Researcher: The target is the catalytic subunit of bacterial molybdopterin synthase: MKKIFTQREPIEIGLILAENSMPHDGSDVVFIGKVRNNSRSKEVLFIDYEIYDSMAIKEMSKIADEAIEKWNLSRVIIVHRYGRVNIGEASIVIITSSPHREESYSGSRYIIDEIKKRVPIWKKEYYTDGSEWIGDRN

The starting minibinder is: GYTMEVSRALDEEYGYYYFLAEVVNEKGAQIDFSLPITEENAGMTLEEFAEIVEEQVEEIKANQ

Folding the sequences together gives this model.
Amino acid sequence: MKKIFTQREPIEIGLILAENSMPHDGSDVVFIGKVRNNSRSKEVLFIDYEIYDSMAIKEMSKIADEAIEKWNLSRVIIVHRYGRVNIGEASIVIITSSPHREESYSGSRYIIDEIKKRVPIWKKEYYTDGSEWIGDRN
Amino acid sequence: GYTMEVSRALDEEYGYYYFLAEVVNEKGAQIDFSLPITEENAGMTLEEFAEIVEEQVEEIKANQ
């Protein structure tokens, strides 16, 4: 089973996990990529993600297919948010399922690494109150 | 007004390169624009990247 989509709304991880995996699956691996403060002197207020939906979904789907073939995964779910994502919120959730944990771990790691390398997602990190930009005209 | 510094940077955690624009307005507010360098956009020059970011900055200023 493969489900790949983007959304503006917060990701309902509990609802996704409540959907059963296959009866012979012995593992689910959940990766949660979150917006965090970095350790630099600047404070991140939020990140605004810009995603061209059709291209991003197509590339993420191809990456999921690659992971399924390599590790014989029974389930892959990828959800990436777009728009404003606040500190502490999940920007991406990846779920991999298989009979044994090693394949679920391997699939999860492959998917996130390939998404970072291959999916052209704009990231706009706001470090100061965005209101200072609004209305500032030349 | 604002200042803009553009570069190609490495994300050491995930091992990929990205275009980076650090934009600071006259009041000190900062936005960093990042875009992964992929096979499809690898030929883009920093000048072309800067032009794209400049358009986005103007939209932000106009939209309030």
């Amino acid at each position: 089973m493969k489900k790949i989509f983007t959304q503006r709304e917060p990701i309902e991880i509990g609802l996704i996990l409540a959907e059963n995996s296959m009866p012979h699956d012995g593992s689910d691996v959940v990766f949660i990529g979150k917006v965090r403060n970095n350790s630099r002197s600047k404070e991140v207020l939020f990140i605004d993600y810009e995603i061209y939906d059709s291209m991003a979904i197509k590339e993420m789907s191809k990456i999921a297919d690659e992971a399924i073939e390599k590790w014989n995964l029974s389930r892959v779910i990828i959800v990436h948010r777009y728009g404003r994502v606040n500190i502490g919120e999940a920007s991406i959730v990846i779920i991999t399922s298989s009979p044994h944990r090693e394949e679920s771990y391997s699939g999860s790691r492959y998917i996130i690494d390939e998404i970072k390398k291959r999916v052209p997602i704009w990231k706009k990190e706001y470090y100061t109150d965005g209101s200072e930009w609004i209305g500032d005209r030349n | 007004g604002y200042t803009m510094e553009v570069s190609r940077a490495l994300d050491e955690e995930y091992g990929y390169y990205y275009f980076l624009a650090e934009v600071v307005n006259e009041k000190g507010a900062q936005i960093d624009f990042s875009l992964p360098i992929t096979e499809e956009n690898a030929g883009m020059t920093l000048e072309e990247f800067a032009e794209i970011v400049e358009e986005q900055v103007e939209e932000i200023k106009a939209n309030q």

Modeller: Every structure and outcome here is a computational prediction, and none comes from an assay.

Researcher: The first mutant is I31->A/F49->Y. Strand residue I31 touches the target's K124, Y126 and W133, and helix residue F49 meets its W122.

Modeller: The pair is expected to hurt. A31 no longer reaches K124, while Y49 still meets W122. The smaller side chain or the added hydroxyl could be responsible.

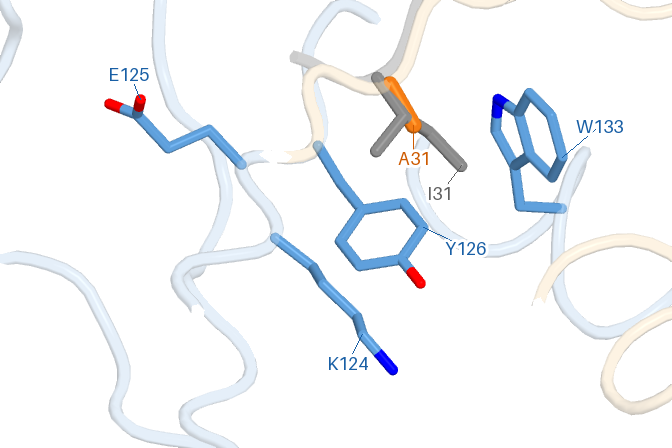
I31->A beside target K124, Y126 and W133, with the old side chain gray, the new one orange and target residues blue. Dashes in these pictures mark polar contacts in a single prediction; only those that persist from model to model count as bonds in the text.

Researcher: What about F33->Y/S34->Y/L35->R, on the same strand? F33 touches target W122 and K124, S34 pairs backbones with K123, and L35 contacts P120 and W122.

Modeller: That is expected to hurt badly. The binder has no reliable placement, so new contacts can't be read. Adding bulk and charge beside a nonpolar patch may be the cause.

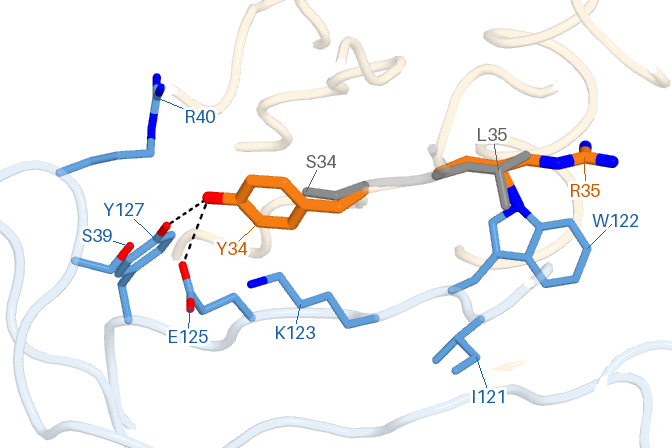
S34->Y and L35->R near target W122, K123 and E125.

Researcher: And S34->W/V57->Y? S34 makes that backbone pairing, and helix residue V57 rests against target W133.

Modeller: A large loss is predicted, again with the binding position uncertain. Either big ring might crowd the interface.

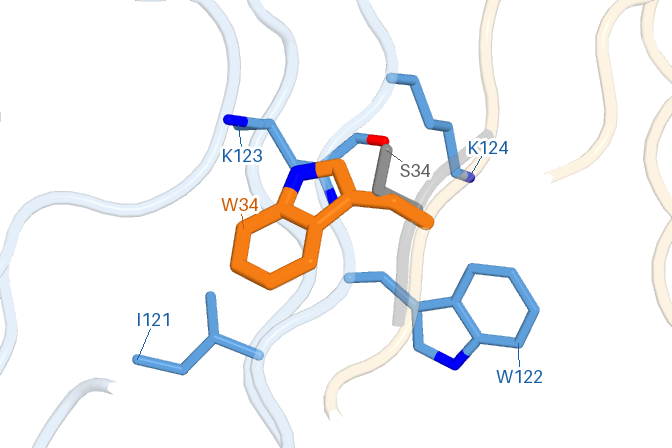
S34->W overlaid on the template's pose, near target W122, K123 and K124.

Researcher: L10->F changes a first-strand residue with no lasting target contact.

Modeller: It is expected to make little difference. F10 doesn't engage the target either, and the template stays.

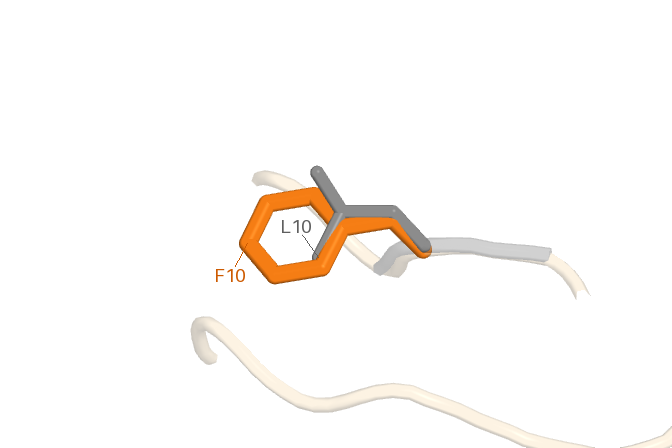
L10->F, with no target residue close enough to show.

Researcher: Y16->E replaces a second-strand tyrosine lying against target K116 and K117.

Modeller: This is expected to hurt. E16 touches only K117 and forms no salt bridge. Lysines have long hydrocarbon stems, and a ring probably covers them better than a carboxylate does.

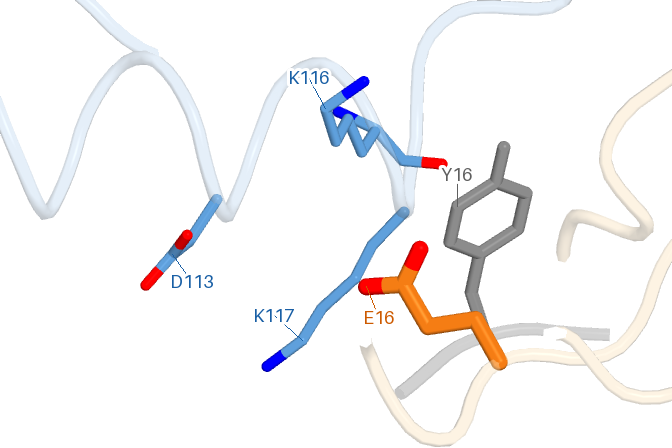
Y16->E beside target D113, K116 and K117.

Researcher: How does F33->R fare? The phenylalanine sits against target W122 and K124.

Modeller: It is expected to hurt severely. R33 keeps those neighbours and forms a salt bridge with target E50, but brings positive charge close to K124. The binder also loses Q56's hydrogen bond to K124 and Q30's backbone pairing with Y127. The new bridge apparently cannot pay for that disruption.

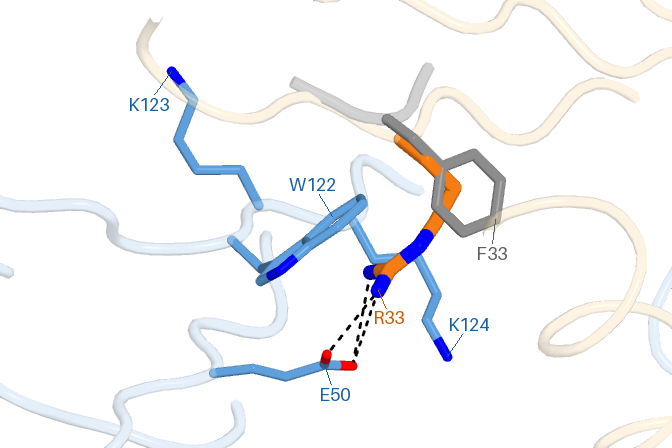
F33->R among target E50, W122 and K124.

Researcher: L35->M swaps the leucine touching target P120 and W122.

Modeller: Expect it to hurt greatly, with no dependable bound arrangement to inspect. Methionine is also nonpolar, so leucine's branched, less flexible shape may be what matters.

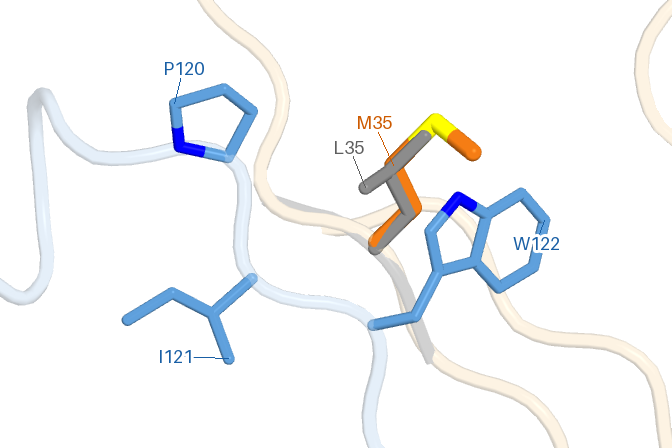
L35->M overlaid on the template's pose, near target P120 and W122.

Researcher: E40->F alters a loop residue that only grazes target M55.

Modeller: This one is expected to help, and it becomes the template. F40 settles against target M55, E59 and P120, and binder T38 now reaches P120 too. The ring probably covers nonpolar surface that suited glutamate poorly, especially beside the acidic E59.

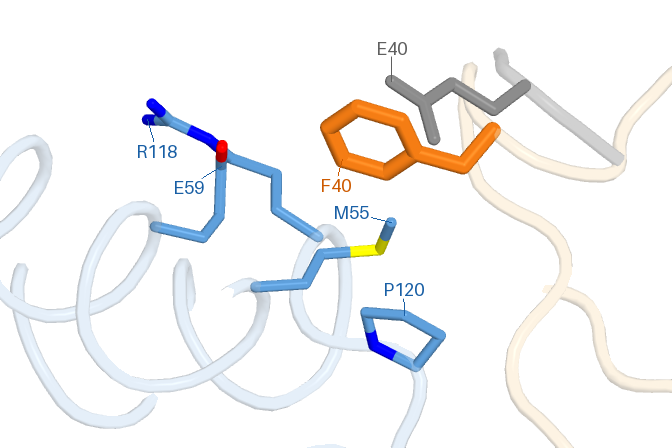
E40->F near target M55, E59 and P120.

Researcher: Next is Y17->W/A29->G/I31->A. Y17 has no steady target contact, A29 touches target W133, and I31 meets K124, Y126 and W133.

Modeller: Together they are expected to help, and all three carry forward. G29 makes a backbone hydrogen bond to W133, A31 retains Y126 and W133, and W17 stays off the target. Binder S34 gains a hydrogen bond to target K123's backbone. Smaller side chains may let the strand sit closer, though no single mutation can take the credit.

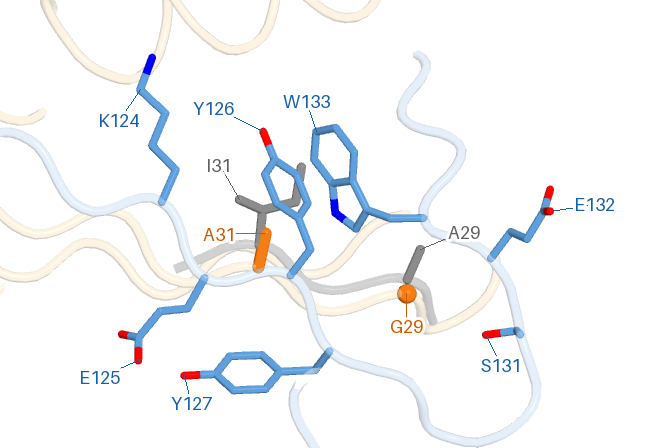
I31->A and A29->G alongside target K124, Y126 and W133.

Researcher: What of G29->A/F49->Y? G29 has that bond to target W133, and F49 touches W122.

Modeller: They are expected to hurt considerably. Both interactions survive, so the contacts don't explain the loss.

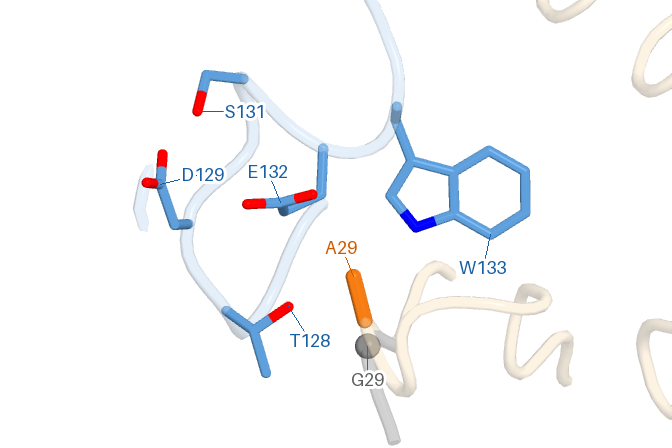
G29->A near target S131, E132 and W133.

Researcher: A31->I/F40->E restores two starting residues. A31 touches target Y126 and W133, while F40 covers M55, E59 and P120.

Modeller: The prediction is a steep decline. I31 regains K124, but E40 just brushes M55, and binder Y18 and L20 lose contact with target R40. Giving up the ring probably contributes, given its earlier benefit alone.

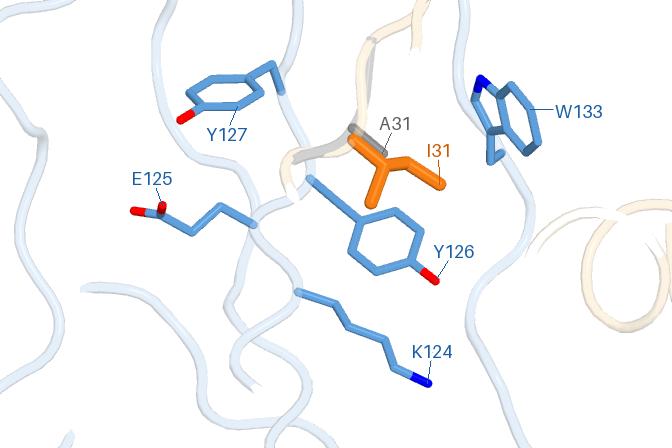
A31->I beside target K124, Y126 and W133.

Researcher: Consider E22->D/Q30->R. On the second strand, E22 scarcely reaches target K42. On the third, Q30 lies against Y127 and pairs with its backbone.

Modeller: That is expected to hurt a great deal. D22 forms a salt bridge with K42 and R30 keeps the pairing, but the arginine puts a like charge near K42. Binder A31 also loses target W133. Repulsion may outweigh the bridge.

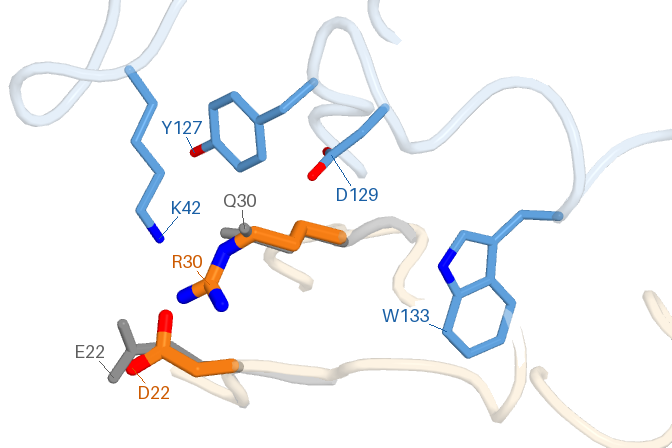
Q30->R and E22->D around target K42 and Y127.

Researcher: What does F49->Y do alone, where the ring meets target W122?

Modeller: It is expected to hurt sharply. Y49 hardly reaches W122, and the hydrogen bonds from binder G29 to W133 and Y18 to R40 disappear. A hydroxyl may be hard to accommodate in this nonpolar spot. That could also explain the earlier Y49 mutants, even though they kept the W122 contact.

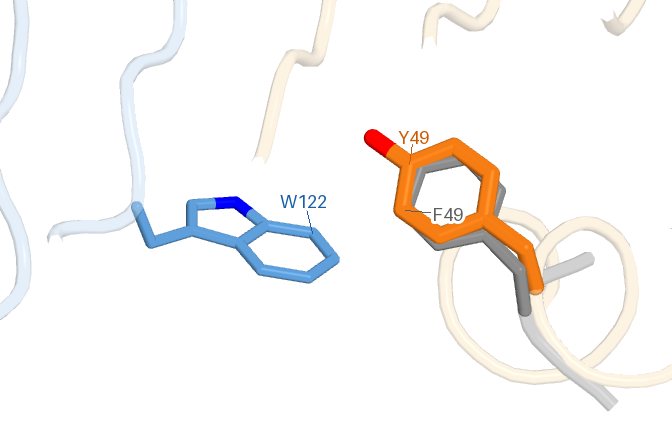
F49->Y beside target W122.

Researcher: Now E26->T/Q30->A/Q56->V. Loop residue E26 has no regular target contact, Q30 pairs with target Y127, and helix residue Q56 touches W122 and hydrogen-bonds to K124.

Modeller: A large setback is expected. T26 stays clear of the target, and A30 keeps the pairing and adds a backbone bond to T128. V56 touches K124 but cannot make glutamine's hydrogen bond, and it loses W122. That is a plausible cause, though not an isolated one.

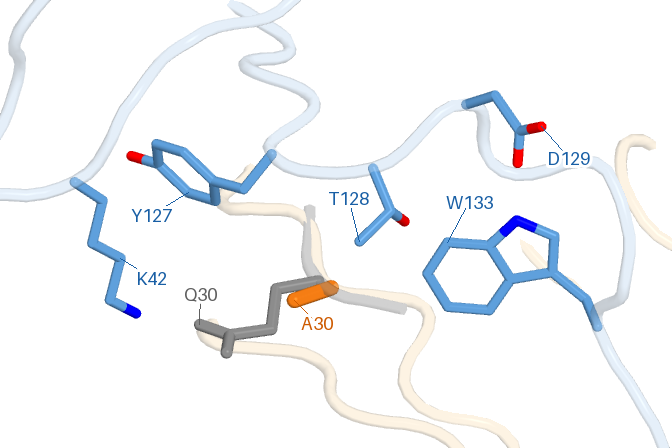
Q30->A near target K42, Y127 and T128.

Researcher: And E22->T/A31->I/K61->L? E22 skims target K42, A31 touches Y126 and W133, and helix residue K61 has no persistent contact.

Modeller: The combination is expected to hurt. I31 adds K124 and L61 reaches W133, but T22 leaves the target, and binder Y18, L20 and D32 lose interactions with target R40. The extra nonpolar contact seems not to compensate.

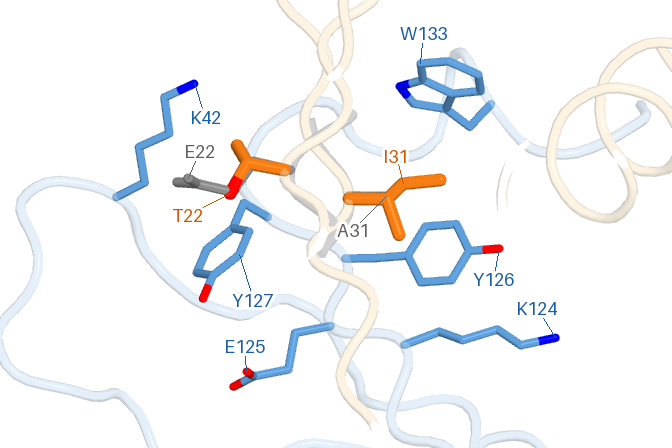
A31->I and E22->T near target K42, K124, Y126 and W133.

Researcher: A42->K puts a charge at a loop position without steady target contact.

Modeller: The expected effect is about neutral. The binder's new lysine finds no target partner, and the template is unchanged.

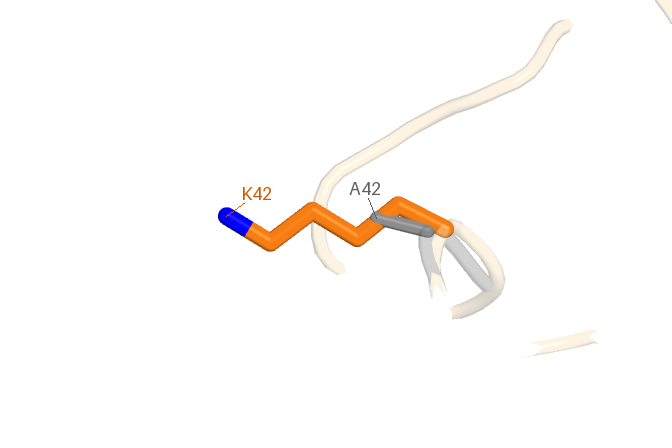
A42->K, with no target residue near enough to draw.

Researcher: What about G15->D/E54->K? G15, on the second strand, only brushes target K117, and helix residue E54 makes no lasting contact.

Modeller: These are expected to help, and both are kept. D15 still only brushes K117 and K54 stays off the target, so direct contacts don't account for the gain. Longer-range charge effects or a steadier binder fold are possibilities.

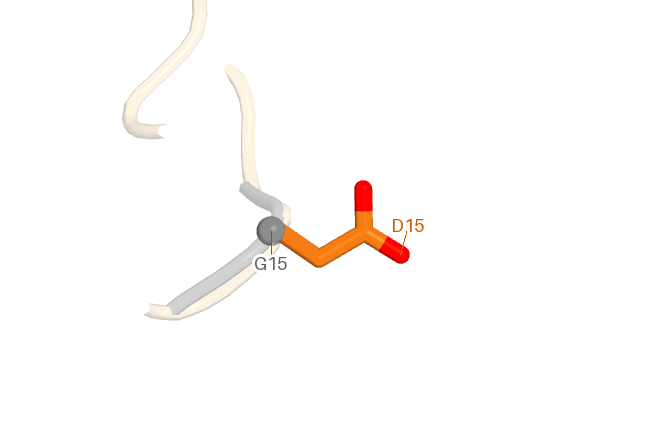
G15->D, with no target residue within drawing range.

Researcher: Which design is best overall?

Modeller: That last mutant, which carries G15->D/Y17->W/A29->G/I31->A/E40->F/E54->K. It is predicted to bind far better than the start, with a confidently modelled interface. Its sequence is: GYTMEVSRALDEEYDYWYFLAEVVNEKGGQADFSLPITEFNAGMTLEEFAEIVKEQVEEIKANQ

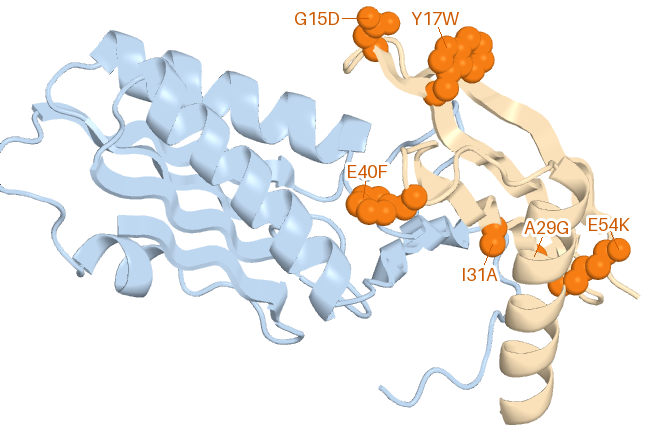
The final complex, with the target pale blue, the binder pale orange and side chains that differ from the start as orange spheres.

Researcher: So what does this target want from a binder?

Modeller: The predictions favor a strand that pairs with the target's backbone, through binder Q30, D32 and S34 opposite Y127, E125 and K123. D32 also offers a negative charge to target R40 and K42. Small residues at binder 29 and 31 work in combination with W17, while V23, V57 and I60 supply nonpolar contact with target W133.

Around target W122 and P120, the predictions favor closely fitted nonpolar side chains: leucine at binder 35, phenylalanine at 49, and another phenylalanine at 40 that extends to M55. Beside target K124 they favor F33 and probably the hydrogen-bonding Q56, and over K116 and K117 an aromatic residue at binder 16.

They disfavor arginine at binder 33, glutamate at 16 or 40, and even the mild-looking L35->M and F49->Y. Large rings at 34 or 57 and arginine at 30 are suspect too, though they appear only alongside other mutations. A new salt bridge is not predicted to be enough when it brings a like charge close to one of the target's lysines.